User: The target is a DUF3889 domain-containing protein from Bacillaceae, possibly just one domain of it: MSCFLIAGILAGIAEPRLVYSAHQQEPAYAKWSRIAIQEVKRKYPDAKLLDYKHIGREKVDAELAAEKFKLWVRQGSREFGLFVTVEFNEKTQKVKSIHFKESES

The starting binder is a nanobody: EVQLVESGGGLVQPGGSLTLSCAASGSTSSIGLMAWYRQAPGKKRELVAGIAYDGIAFYADSVKGRFTISRDNAKNSVYLQMNSLRAEDTAVYYCAVRLPLGSGTPHWGQGTLVTVSS

The predicted pose of the binder on its target:
Amino acid sequence: MSCFLIAGILAGIAEPRLVYSAHQQEPAYAKWSRIAIQEVKRKYPDAKLLDYKHIGREKVDAELAAEKFKLWVRQGSREFGLFVTVEFNEKTQKVKSIHFKESES
Amino acid sequence: EVQLVESGGGLVQPGGSLTLSCAASGSTSSIGLMAWYRQAPGKKRELVAGIAYDGIAFYADSVKGRFTISRDNAKNSVYLQMNSLRAEDTAVYYCAVRLPLGSGTPHWGQGTLVTVSS
């Protein structure tokens, strides 16, 4: 067995990168999606995140933008949707507010 | 109309590693989240990790830092690298997908058994 085996095989199954592009480039909104997920965990401490989707970005005013997400969560015996809006200052990239709206679908 | 096939389960000693794979076939164009769940004997099925089409991943607290989820969108496949395995990780692991977001229960695979025992 030569020392130039396929890099994944040589390093064994424990290698951290298993996909065709192990370092997939994150979307520009990834920071805001993580903030949204973290805030949902804080506000709904027993909830389990079951699904996630980025809805889009919108301009709120001259200085503020919003990133919008939909999460699907389970809290106890309930499953429900959460629309999460993260408003932030586009220049400073600081969060101004985070809004939640529950949905049954 | 979506079929999921898991592989990679087996017997491993504590501290060991395994890689689980799951390939989706059929009507895959609407797959959003791909996820791994597990169910230990006598326990409810629980989410282990999920990864959205855009690559954003999230993990159960019990596996953070030890498990890594990844996906190959071209192959409609999801992978779970499990390191530093513990006896409490013993379970049947299920691949799952959600079709339209918020539309109900996940579509499940048949599962693959992972046993962590000395």

Where do they meet?

Reply: Every structure and effect here is a computed prediction, with no binding measurements behind it. Numbering runs sequentially along each chain, not by an antibody scheme.

The site centres on a target strand running from Leu49 to His54. The binder's CDR1 sets Leu33 against target Asp51. In CDR2, Ala52 touches target Tyr52, Asp54 hydrogen-bonds to target Tyr29 and Tyr52, Ile56 meets Ala30 on a target helix, and Phe58 rests on target Leu49. In CDR3, Arg98 lies against target Leu50, Asp51 and Trp72, and Leu101 against target Asp51 and Lys53.

User: Would L101F likely compromise the binder's hold on the target?

Reply: Unlikely; the predicted hold tightens greatly. Leucine reaches only target Asp51 and Lys53, while phenylalanine adds Tyr52, Lys70, Leu71 and Trp72. The pose shifts, and binder Asp54 leaves target Pro27. The broad ring probably suits this patch of aromatic residues and long lysine stems. The mutation joins the parent sequence, the best design so far, on which each step builds.

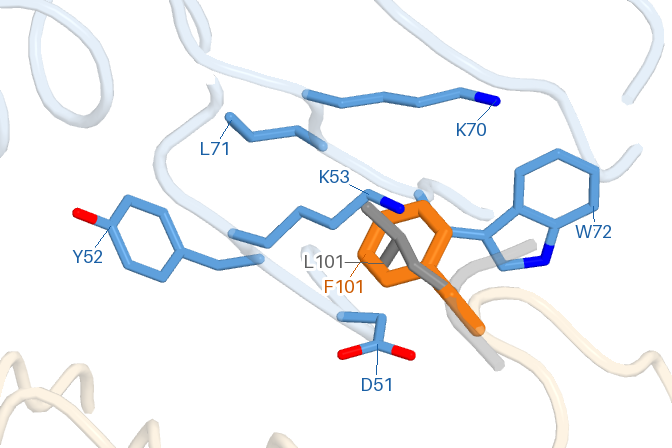
L101F, with the old side chain gray, the new one orange, and target Asp51, Tyr52, Lys53, Lys70, Leu71 and Trp72 blue. Throughout, dashed lines are the polar contacts of just the one model drawn; the text follows the consensus of the predictions, so the two can differ.

User: Which direction does binding move with S103I?

Reply: Sharply downward, in the prediction. Ser103 in CDR3 only grazes target Trp72 and Glu79, and isoleucine finds no lasting partner. The backbone hydrogen bond to target Asp51 passes from binder Gly102 to Phe101, suggesting that the branched side chain rearranges the loop.

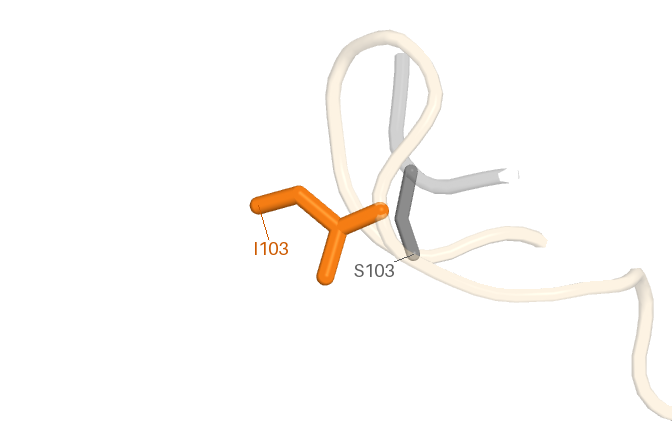
S103I, with no target residue near enough to draw.

User: Would the binder bind better or worse after D54G?

Reply: Much worse, as modelled. Binder Asp54 lies against target Tyr29 and hydrogen-bonds to it, whereas the glycine variant cannot be placed reliably. Removing the side chain probably costs a polar anchor and loosens CDR2.

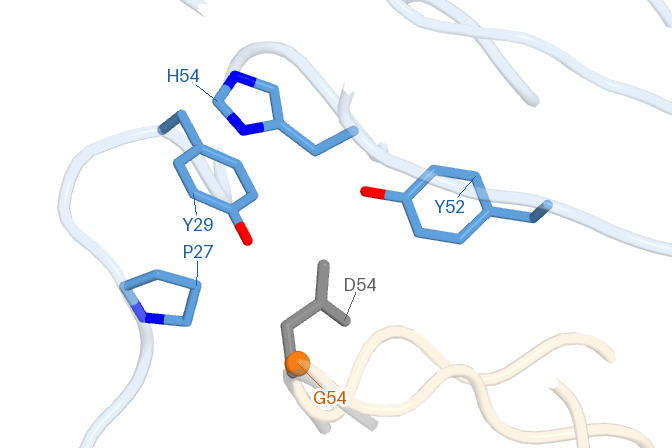
D54G laid onto the parent pose, with target Pro27, Tyr29, Tyr52 and His54.

User: F58M: keep or toss, binding-wise?

Reply: Toss; predicted binding worsens. Methionine still touches target Leu49, as binder Phe58 does, but the pose shifts. Binder Ile56 leaves target Ala30 and binder Gly102 loses its hydrogen bond to target Asp51, although binder Leu33 gains one. A rigid ring may seat the binder better than a flexible chain.

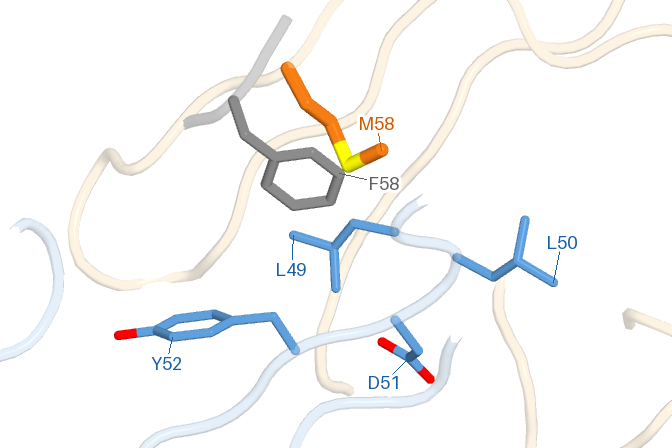
F58M beside target Leu49, Leu50, Asp51 and Tyr52.

User: Can you tell me whether binding gets worse or better with L33I?

Reply: It is expected to get far worse. Binder Leu33 touches target Asp51; isoleucine also reaches target Tyr52, and the binder changes position. The added contact doesn't explain the drop, though branching next to the backbone may fit poorly against the strand.

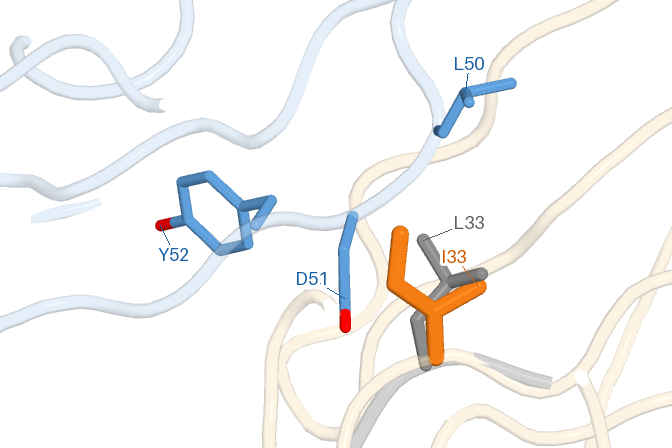
L33I, with the old binder laid onto the new pose, beside target Leu50, Asp51 and Tyr52.

User: Would I56F likely compromise the hold?

Reply: Unlikely; the modelled hold stays about the same. In the parent sequence, Ile56 touches target Ala30, Ser33 and Tyr52. Phenylalanine keeps these and extends along the target helix to Arg34 and Ile37. There seems to be room for a larger hydrophobic group, but no clear reward, so isoleucine stays.

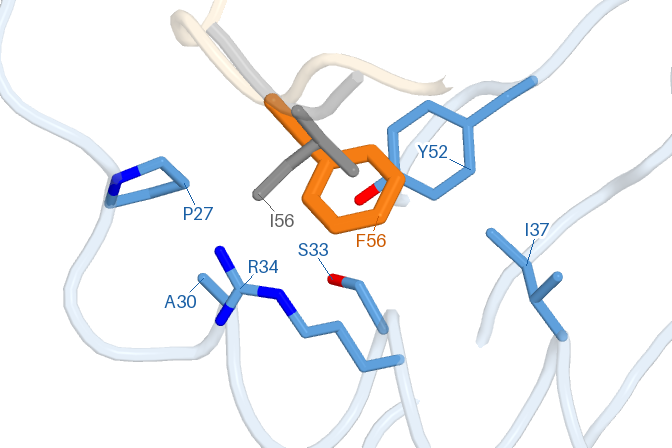
I56F beside target Pro27, Ala30, Ser33, Arg34, Ile37 and Tyr52.

User: Which way does binding move with G102D?

Reply: Predicted binding falls steeply. The backbone of binder Gly102 hydrogen-bonds to target Asp51 and Trp72, but with aspartate no dependable pose emerges. A side chain probably crowds this close approach, and this one also brings negative charge near target Asp51.

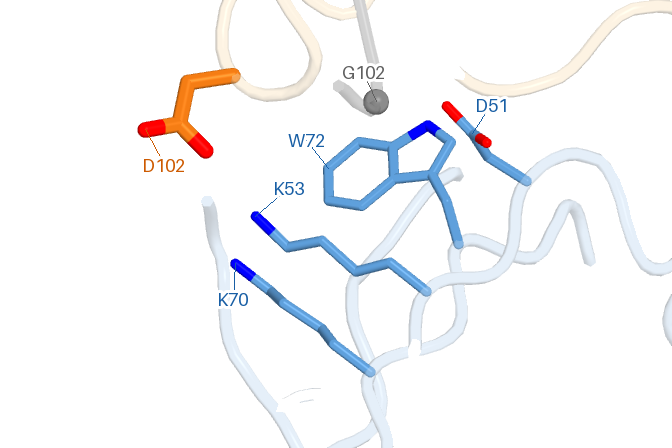
G102D laid onto the parent pose, with target Asp51, Lys53, Lys70 and Trp72.

User: Would binding be better or worse after F101H?

Reply: Far worse, by the prediction. Histidine hydrogen-bonds to target Asp51 but gives up the broad packing of binder Phe101, including that on target Tyr52, Leu71 and Trp72. The pose shifts, and binder Arg98 leaves target Asp51. A smaller, polar ring apparently cannot replace that nonpolar surface.

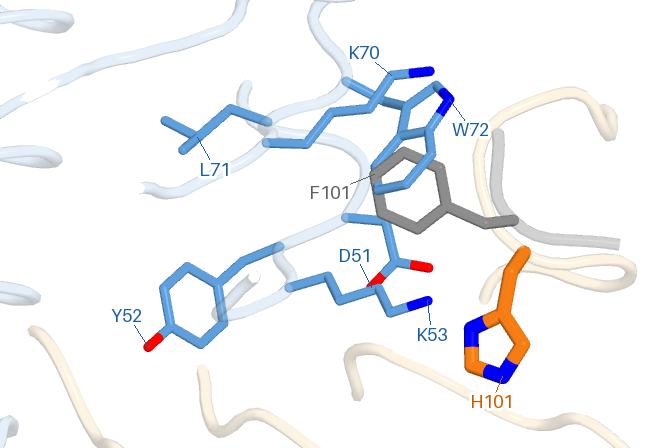
F101H beside target Asp51, Tyr52, Lys53, Lys70, Leu71 and Trp72.

User: I56R: keep or toss?

Reply: Toss; computed binding worsens greatly. Binder Ile56 nestles against target Ala30, Ser33 and Tyr52, while the arginine variant has no convincing placement. Since phenylalanine is tolerated, charge is a likelier cause than bulk alone.

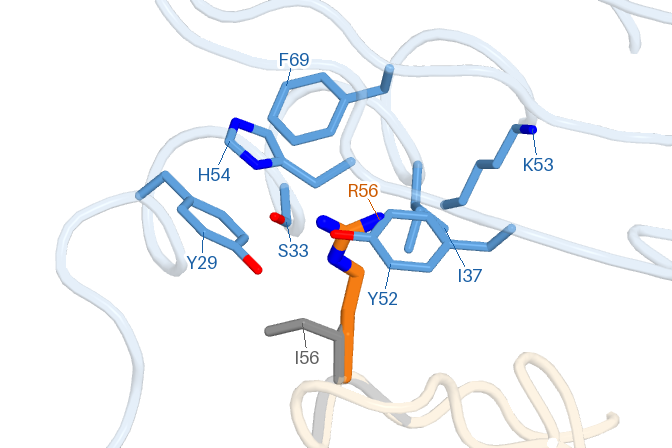
I56R laid onto the parent pose, with target residues including Tyr29, Ser33, Ile37 and Tyr52.

User: Does binding get worse or better with the D54L variant?

Reply: Much worse, as predicted. Leucine resembles aspartate in shape but cannot make its hydrogen bond to target Tyr29, and the binder's position becomes uncertain. Together with the glycine result, this suggests that binder position 54 needs its polar group.

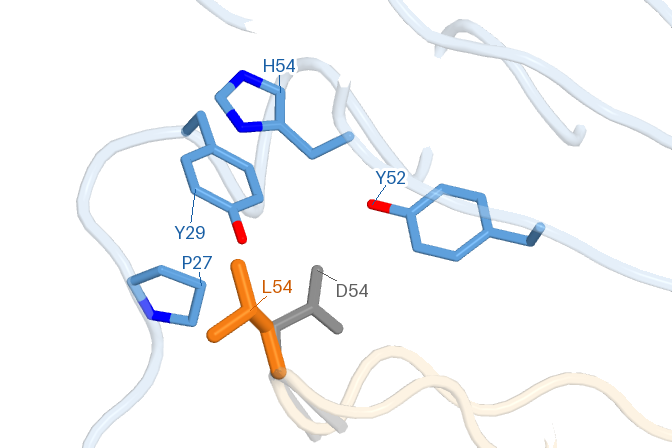
D54L laid onto the parent pose, with target Pro27, Tyr29, Tyr52 and His54.

User: Is A52M likely to compromise the binder's hold?

Reply: Yes, the predicted hold weakens severely. Binder Ala52 puts its methyl group directly against target Tyr52, and the methionine variant lacks a trustworthy pose. The space is probably too tight for a long side chain.

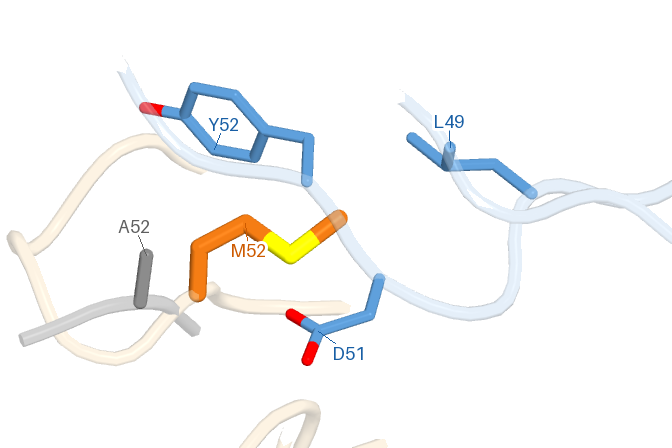
A52M beside target Leu49, Asp51 and Tyr52.

User: In which direction does G102M take binding?

Reply: A long way down, in the model. Methionine keeps glycine's backbone hydrogen bond to target Asp51, loses the one to Trp72, and presses on much of the patch that binder Phe101 occupies. Phe101 in turn loses target Asp51 and Tyr52, so the neighbours appear to compete. As with aspartate, having a side chain here may itself be the problem.

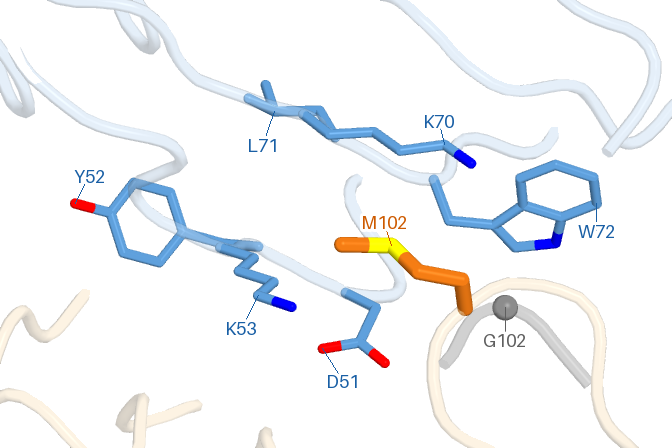
G102M beside target Asp51, Tyr52, Lys53, Lys70, Leu71 and Trp72.

User: Would the binder bind better or worse after I56N?

Reply: Far worse is the prediction. Isoleucine's contacts with target Ala30, Ser33 and Tyr52 give way to an unresolved pose. Asparagine is similar in size but polar, so, taken with phenylalanine and arginine, it points to a need for hydrophobic character at binder position 56.

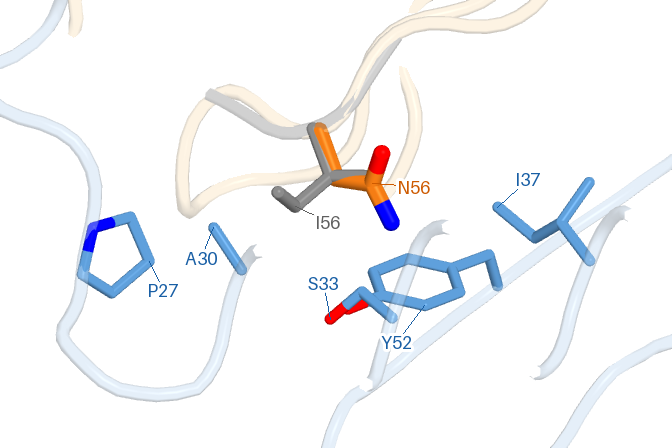
I56N laid onto the parent pose, with target Pro27, Ala30, Ser33, Ile37 and Tyr52.

User: S103D: keep or toss, for binding?

Reply: Toss; expected binding drops heavily. Binder Ser103 merely brushes target Trp72 and Glu79, yet aspartate leaves no credible pose. Repulsion from target Glu79 is possible, but isoleucine also fares badly, so the loop may need something small and neutral here.

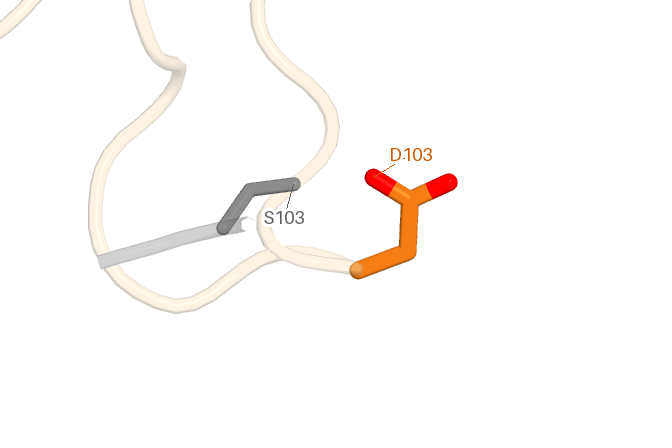
S103D laid onto the parent pose, with no target residue near enough to draw.

User: Can you tell me whether F101W makes binding worse or better?

Reply: Worse, as computed. Tryptophan covers the same target residues as binder Phe101 and adds a hydrogen bond to target Asp51. However, binder Arg98 loses that aspartate, and binder Lys64 approaches the like-charged target Lys41. The larger ring may nudge its surroundings, though it costs less than histidine.

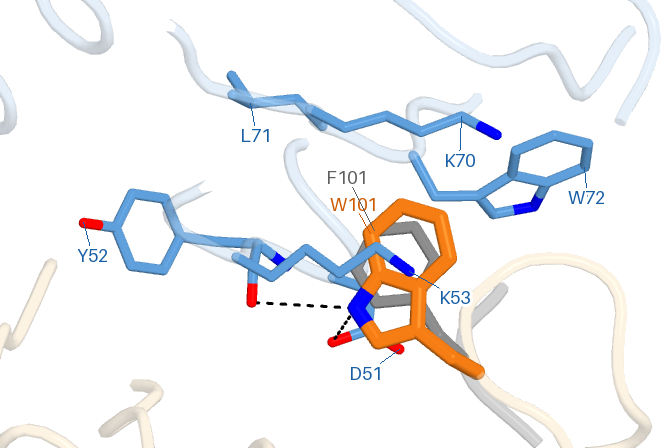
F101W beside target Asp51, Tyr52, Lys53, Lys70, Leu71 and Trp72.

User: Would Y53P likely compromise the hold on the target?

Reply: Unlikely; the hold is predicted to tighten. Neither tyrosine nor proline at binder position 53 makes a lasting target contact. Yet binder Phe58 spreads onto target Leu50, Asp51 and Tyr52, while binder Arg98 gives up target Leu50 and a salt bridge to target Glu79. Proline may shape CDR2 so that it sits better along the strand. The mutation enters the parent sequence alongside L101F.

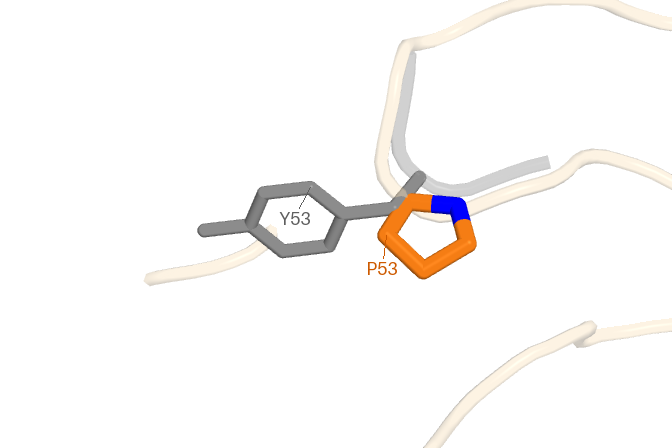
Y53P, with no target residue near enough to draw.

User: Which direction does binding move with R98G?

Reply: Strongly downward, as modelled. Binder Arg98 still leans on target Asp51, and with glycine the binder has no well-defined placement. The long, positive side chain probably complements that acidic spot and may also brace CDR3.

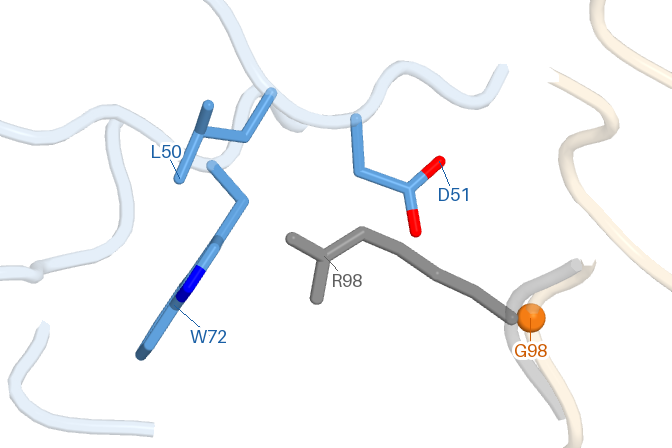
R98G laid onto the parent pose, with target Leu50, Asp51 and Trp72.

User: Would binding be better or worse after P100G?

Reply: Better, in the prediction. Proline and glycine at binder position 100 both just skim target Asp51, so contacts don't account for the gain. Removing proline's backbone constraint may help the adjacent Phe101 settle. This mutation is carried into the parent sequence too.

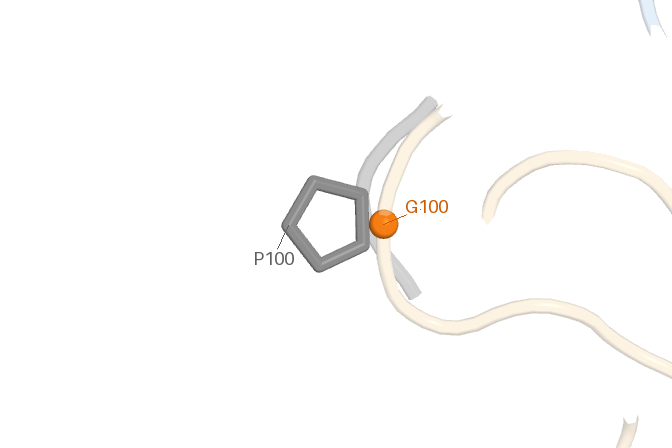
P100G, with no target residue near enough to draw.

User: Does binding get worse or better with the G100Y variant?

Reply: Most likely neither; predicted binding is about level. Tyrosine, like glycine, makes only glancing contact with target Asp51. That suggests the previous step owes more to losing proline than to glycine's small size. The parent sequence keeps Gly100.

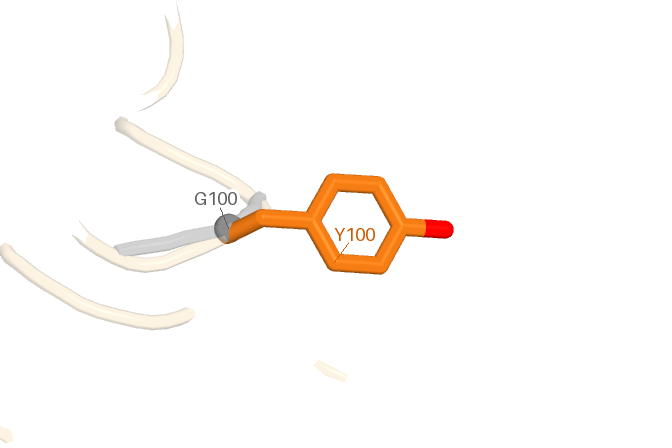
G100Y, with no target residue near enough to draw.

User: Which design ranks best overall?

Reply: L101F+Y53P+P100G, which has a confidently modelled interface and is predicted to bind far better than the start: EVQLVESGGGLVQPGGSLTLSCAASGSTSSIGLMAWYRQAPGKKRELVAGIAPDGIAFYADSVKGRFTISRDNAKNSVYLQMNSLRAEDTAVYYCAVRLGFGSGTPHWGQGTLVTVSS

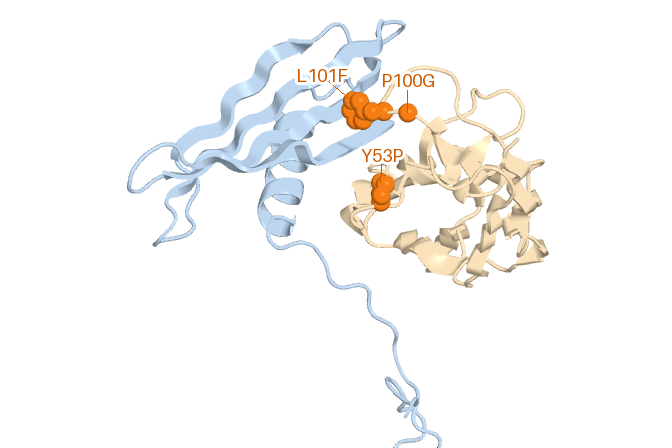
The whole final complex, with the target pale blue, the binder pale orange, and the side chains of L101F+Y53P+P100G as orange spheres.

User: What does this target want from a binder?

Reply: The predictions favor covering the target strand around Asp51 and Tyr52 with both CDR2 and CDR3. In CDR3, they favor phenylalanine at 101, reaching across to target Lys70, Leu71 and Trp72, over leucine, histidine or tryptophan. Nearby, they favor binder Gly102 for its backbone hydrogen bond to target Asp51, Arg98 against that same aspartate, and a small, neutral Ser103.

In CDR2, they favor a small Ala52 against target Tyr52, Asp54 hydrogen-bonding to target Tyr29 and Tyr52, a hydrophobic isoleucine or phenylalanine at 56 against the helix, and an aromatic Phe58 along the strand. In CDR1, Leu33 is preferred to isoleucine. Binder Tyr59 and Asp61 add a backbone hydrogen bond and a salt bridge, respectively, to target Lys41, though no step tests them.

Loop shape seems to matter too, with proline favored at binder position 53 and disfavored at 100. The predictions argue against bulk at binder positions 52 and 102, polar or charged groups at 56, and stripping the side chain from 54 or 98. Extra contacts alone are a poor guide, especially when they displace a neighbour's.